Shaping a minibinder against a DUF3024 protein

Our target was a DUF3024 domain-containing protein from an unclassified Paenibacillus. Its site spanned helices, strands and loops, mixing hydrophobic side chains with charged ones.

The target sequence: MAAIERDEFSRYRIGRLLDGYIQLKVPGSMRRDIRLAYCWEENGLTLSELRPALPESGWHSKDIVHFRLNNGKWAVCMKRKGAWSEVPMIPLHGDFEHQLEQVELDRHGLFWGE

The starting binder, 74 residues long: QDLVILVFFNPRNRRLRRQIRRLRRKLERAGFEVRQGRDSLRIRAPEGSRREVNRLILRTLRFPIRVEIEPARR

The two are predicted to dock like this:
């Protein structure tokens, strides 16, 4: 019970961090045209860009980055040839917020530099 | 109908200034009229291109920025 609650608390804390990041990244005036969302997966989470699926309702998603949790450390991954591959220029790090900062800085244009 | 998309940024942030130059080049290559002020970028675009412009803004600039969208006046 305590281990599950700690895992749920950590996921809740990371979710609040991502909500704040998304609020800053996507100004309110842009939100009907483009959004960011995240989804928890078995061993991490994926941040995606959403755009309207016009003329249909709903949203199309494009994956931006995957954060993989390996033995208490976060890897930052990008999609290469249809699969998530760790970015070698971003070392593993135990602090998720540090890794999110690396993605926002995007020194090599891998995530936001299309 | 045309829109004006205004991007406000901190001119003292040199990384953001570099990103604004990159964004301006992308927008001009895409055919949009762009005027740059000291702390702002003014983008004129058709309503149908609004989403494309906003995607370029999101993917080129890092926060903090402010974006306002208004109808163009003739």
């Amino acid at each position: 019970m305590a281990a599950i609650e700690r895992d749920e608390f950590s996921r809740y804390r990371i979710g609040r961090l991502l909500d704040g990041y998304i609020q800053l990244k996507v100004p309110g005036s842009m939100r009907r045209d483009i959004r960011l969302a995240y989804c928890w997966e078995e061993n991490g989470l994926t941040l995606s860009e959403l755009r309207p699926a016009l003329p249909e309702s709903g949203w199309h998603s494009k994956d931006i980055v995957h954060f993989r949790l390996n033995n208490g450390k976060w890897a930052v991954c990008m999609k290469r040839k249809g699969a998530w591959s760790e970015v070698p220029m971003i070392p593993l790090h135990g602090d998720f917020e540090h890794q999110l900062e690396q993605v926002e800085l995007d020194r090599h244009g891998l995530f936001w530099g299309e | 109908q045309d829109l004006v998309i205004l991007v406000f940024f901190n001119p003292r942030n040199r990384r953001l200034r570099r990103q604004i130059r990159r964004l301006r080049r992308k927008l001009e290559r895409a055919g949009f009229e762009v005027r740059q002020g000291r702390d702002s970028l003014r983008i004129r675009a058709p309503e149908g291109s609004r989403r494309e412009v906003n995607r370029l803004i999101l993917r080129t600039l890092r926060f903090p920025i402010r974006v306002e969208i208004e109808p163009a006046r003739r």

The binder met the site mainly through its second helix, the following loop and its fourth strand. Each trial made swaps in the incumbent, the best binder so far. All structures and binding effects here were predicted, and none should be taken as an experimental finding.

Grafting I57W+R59P onto the starting design loosened its predicted grip. In the second helix, I57 had grazed target M30, and R59 had formed a salt bridge with target E49. The variant could not be placed reliably. Proline may have disrupted the helix, or tryptophan may have been too bulky.

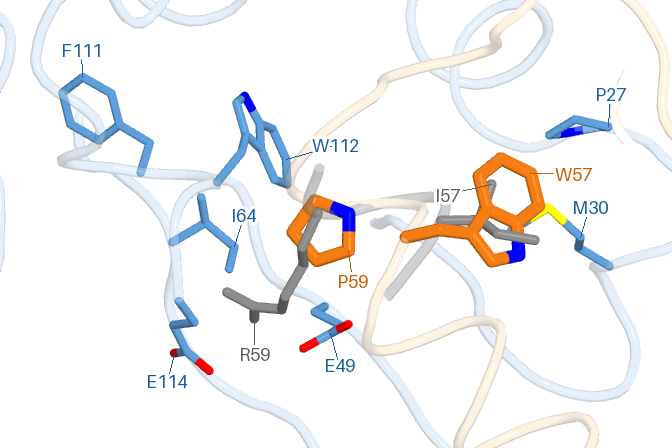
I57W+R59P laid onto the earlier pose near target M30 and E49, with old side chains gray, new ones orange and target residues blue. Only one of the repeated predictions is pictured each time, with dashes for its possible hydrogen bonds; some don't hold up in repeat predictions, and the text doesn't count them.

For R55E+I69L, predicted affinity stayed about level, and the incumbent remained. On the helix, E55 kept arginine's contact with target I34 and added a salt bridge to target R51. On the strand, L69 lay against target S29, as isoleucine had. A new charge pair thus came with no net benefit.

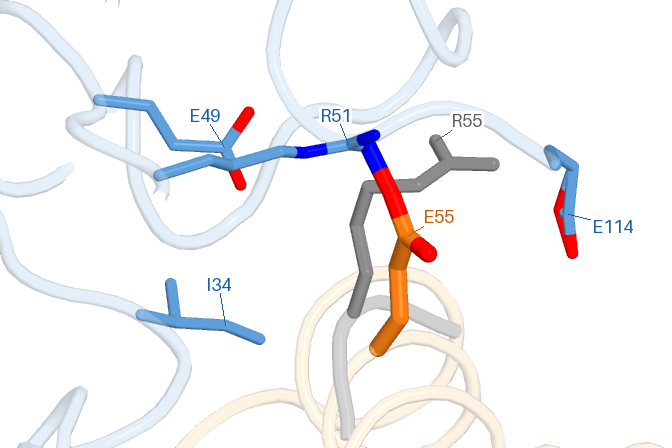
R55E beside target I34, E49 and R51.

The next trial tried N54A, and modelled binding rose sharply. This helix asparagine had touched target M30 and hydrogen-bonded to target D33; alanine rested against both without the bond. A small, helix-friendly side chain probably suited this close approach better than a polar one. N54A was carried forward.

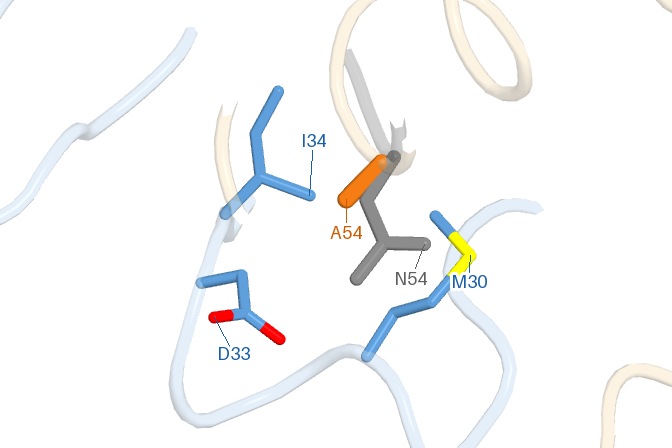
N54A beside target M30, D33 and I34.

Adding V67R+I69Y greatly weakened the predicted hold. In the fourth strand, V67 had nestled against target P27 and M30, with a backbone hydrogen bond to target S29, which I69 also touched. No dependable pose emerged. Larger, more polar residues may have fitted poorly there, though neither swap was tested alone.

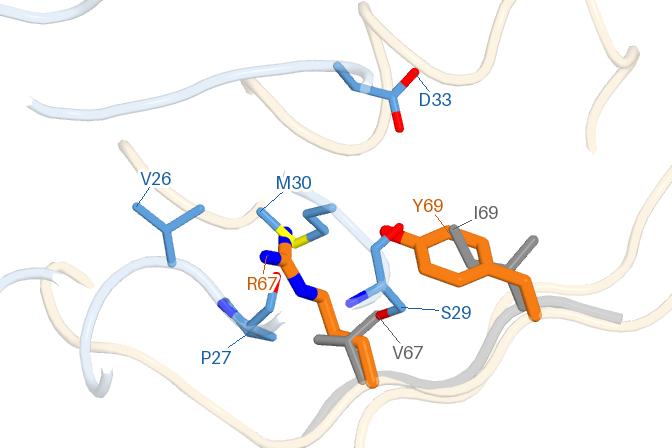
V67R+I69Y laid onto the earlier pose near target P27, S29 and M30.

With N13R+R59Y, predicted affinity improved on the incumbent. Loop position 13 had no lasting target contact either way. On the helix, Y59 replaced the salt bridge to target E49 with a hydrogen bond and packing, while staying against target W112. A ring with a polar tip plausibly suited this mixed surface, although the credit could not be divided. Both swaps were kept.

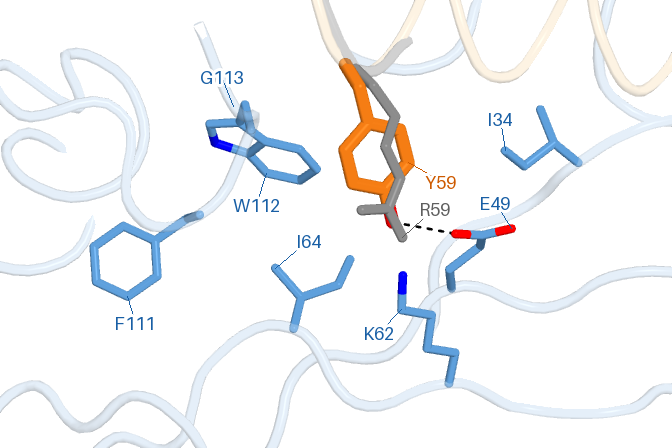
R59Y beside target E49, K62 and W112.

Then came R51P, and binding rose, according to the model. The binder's arginine had touched target D33 and P52. Proline retained only the latter contact, while binder A54 gained one with target I34. Proline is often tolerated near the start of a helix, and its rigidity may have helped seat this one. It joined the incumbent.

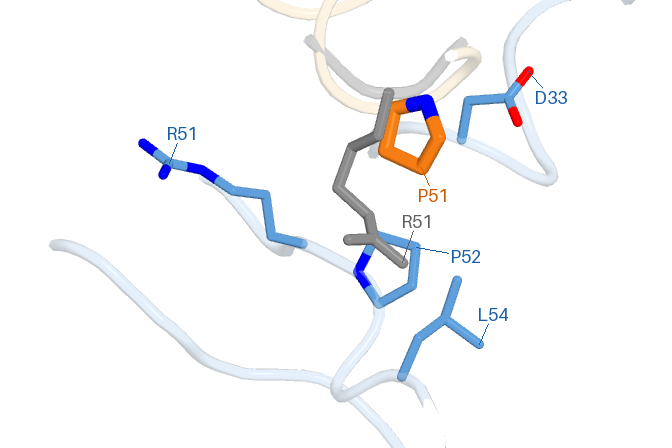
R51P beside target D33 and P52.

Putting R55D+R62Y into the incumbent loosened its predicted grip considerably. At helix position 55, aspartate paired with target R51, but lost target I34 and sat near the like charge of target E49. In the loop, R62 had bridged to target D106, hydrogen-bonded to the backbone of target E104 and leaned on target W112. Tyrosine merely brushed target E104 and L105. Either loss could have mattered.

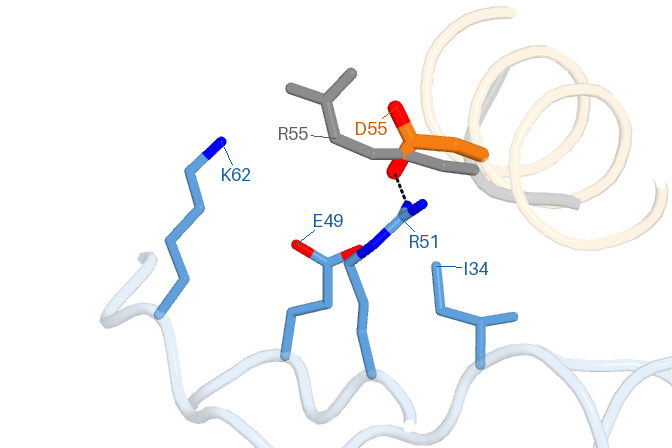
R55D beside target I34, E49 and R51.

For R50K+Y59A, computed affinity fell far below the incumbent's. K50 preserved the helix's salt bridge to target D33. A59 still touched target W112 but lost both packing and hydrogen bonding with target E49. The missing ring seemed the likelier cause, though lysine could not be cleared.

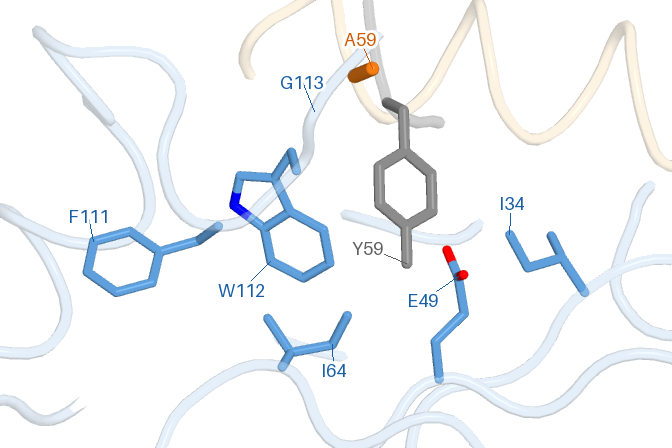
Y59A beside target E49 and W112.

When A30L+I65K was tried, modelled binding rose. Position 30, in the first helix, made no persistent target contact before or after. In the loop, I65 had rested on target P27, which lysine only skimmed. Elsewhere, binder R55 gained packing with target E49 and binder L58 with target V26, while other contacts disappeared. The contacts offered no clear explanation. Both swaps went forward.

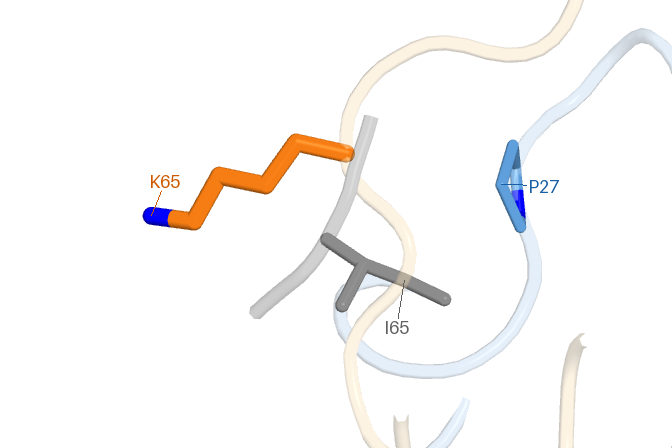
I65K beside target P27.

Introducing A54V greatly slackened the predicted grip. Alanine had touched target I34, whereas valine reached target M30 and D33 as well. However, binder P51 lost its packing with target P52, and binder R55 with target E49. Like the original asparagine, valine was probably too large for the helix to settle well. Touching more residues did not mean fitting better.

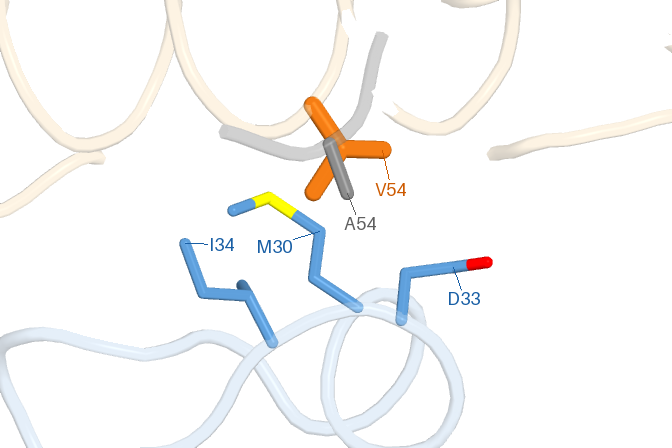
A54V beside target M30, D33 and I34.

With P64V+K65G, expected affinity declined steeply. In the loop, P64 had sat against target P27, with K65 just in reach of it. The variant had no trustworthy pose. Removing a rigid proline and adding a flexible glycine may have cost the loop its shape.

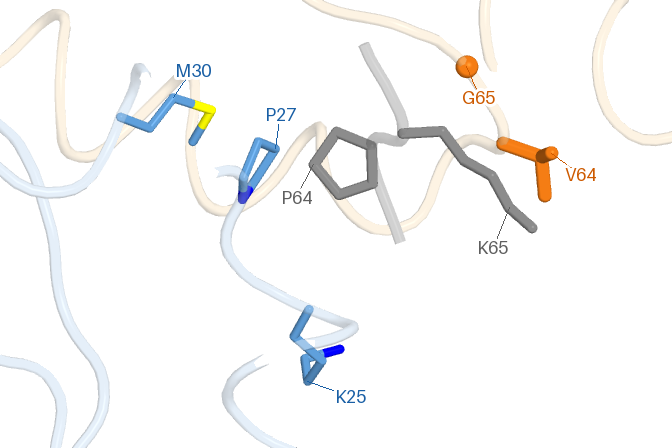
P64V+K65G laid onto the earlier pose near target K25 and P27.

The following trial tried P51T+R55Q, and binding dropped in the model. Threonine touched target R51 instead of target P52. Glutamine kept target I34 and hydrogen-bonded to target R51, but gave up arginine's salt bridge with target E49. The helix's new contacts apparently did not repay those it lost.

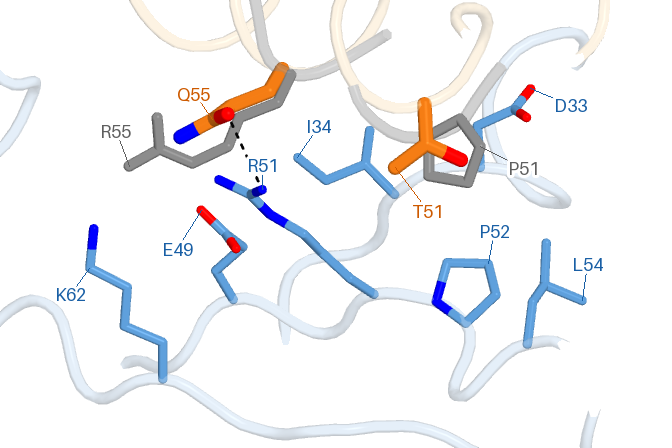
P51T+R55Q beside target E49, R51 and P52.

Grafting on P51E+Y59Q left the predicted hold much weaker. E51 stayed against target P52 and formed a salt bridge with target R51. Q59 kept target W112 but lost target E49, as alanine had. This again suggested a role for tyrosine, although losing proline may also have hurt.

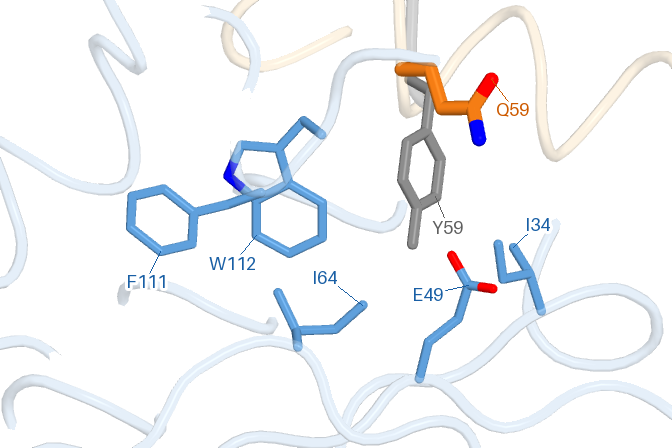
Y59Q beside target E49 and W112.

For R50K+R55A, predicted affinity showed a large decline. Lysine again maintained the bridge to target D33. Alanine, too short to replace R55, scarcely reached target I34 and lost target E49 altogether. That loss was a plausible cause, but R50K had now appeared in two poor variants and remained a suspect.

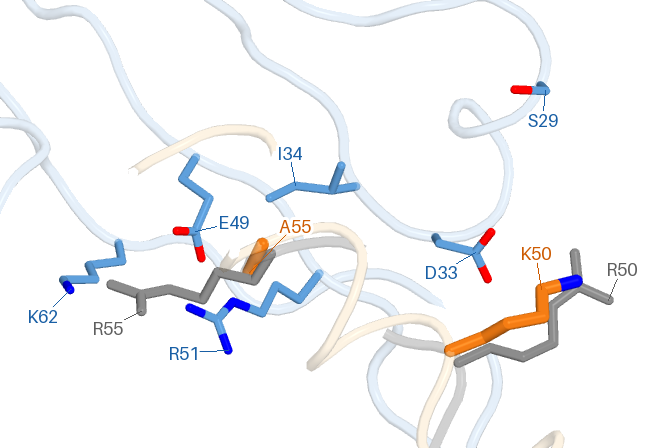
R50K+R55A beside target D33, I34 and E49.

On trying F63W, modelled binding held about steady, and the incumbent stayed. Both rings lay against target Y21, L24, K25 and E104, and W63 added a backbone hydrogen bond to the last. This loop position seemed to accept a larger aromatic without rewarding it.

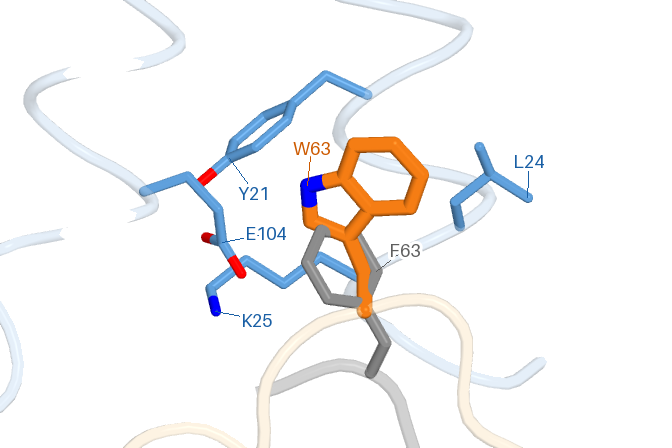
F63W beside target Y21, L24, K25 and E104.

Placing K65A in the incumbent loosened its predicted grip markedly. Lysine had only grazed target P27, and alanine made no lasting contact, so direct contacts hardly explained the drop. The effect may have been indirect, since binder R62 lost its backbone hydrogen bond to target K25 and the helix lost packing with target P52 and E49.

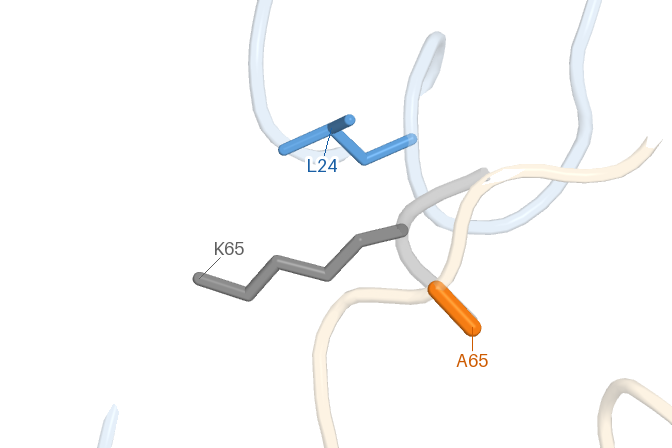
K65A near target L24, with the old binder laid onto the new pose.

With R50H+F63Y, computed affinity sank far below the incumbent's. Histidine, shorter and mostly neutral, lost the salt bridge to target D33. Tyrosine kept target Y21, L24 and E104 but lost target K25, and the neighbouring binder R62 shed hydrogen bonds to target K25 and E104. The missing charge, the added hydroxyl or both could have been responsible.

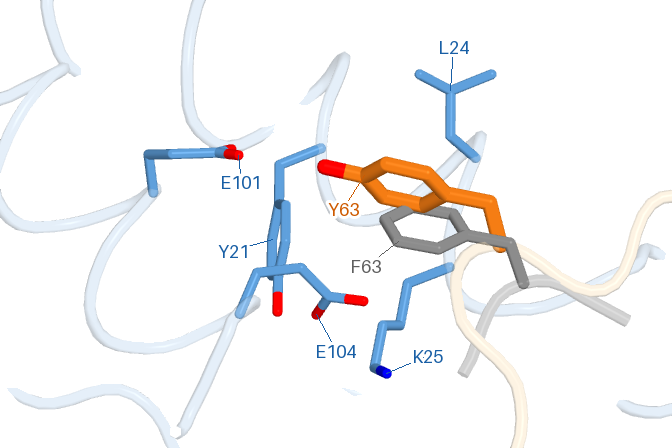
F63Y beside target Y21, L24, K25 and E104.

The best design overall therefore carried N13R+A30L+R51P+N54A+R59Y+I65K. It had a confidently modelled interface and was predicted to bind far better than the start.

Its sequence: QDLVILVFFNPRRRRLRRQIRRLRRKLERLGFEVRQGRDSLRIRAPEGSRPEVARLILYTLRFPKRVEIEPARR

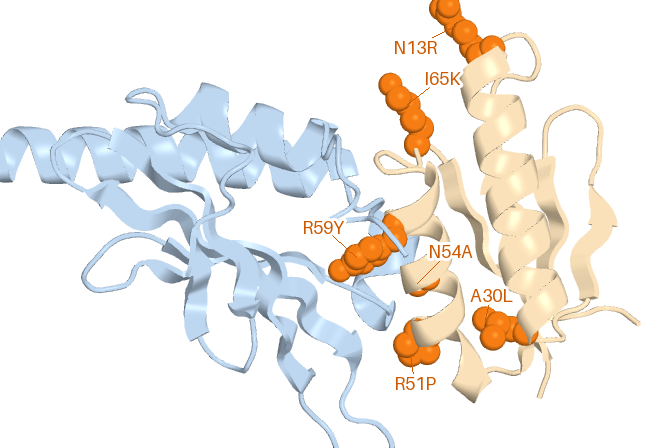
The whole final complex, with the target pale blue, the binder pale orange and side chains that differ from the start as orange spheres.

So what did this target want? Along the binder's second helix, the predictions favored a small alanine at 54 and proline at 51, each supported by a single swap. Paired swaps pointed, less firmly, to arginine at 50 facing target D33, arginine at 55 spanning target I34 and E49, and tyrosine at 59 against target E49 and W112. Binder L58, never varied, supplied hydrophobic packing among them.

Beyond the helix, the predictions favored keeping binder R62, P64 and V67, again on paired evidence, along with phenylalanine or tryptophan at 63 and, for unclear reasons, lysine at 65. They argued against extra bulk at 54, alanine at 65 and combinations that stripped the contacts of 55 or 59, put proline late in the helix, made the loop more flexible or enlarged both strand residues. No variant that added a salt bridge to target R51 improved predicted binding.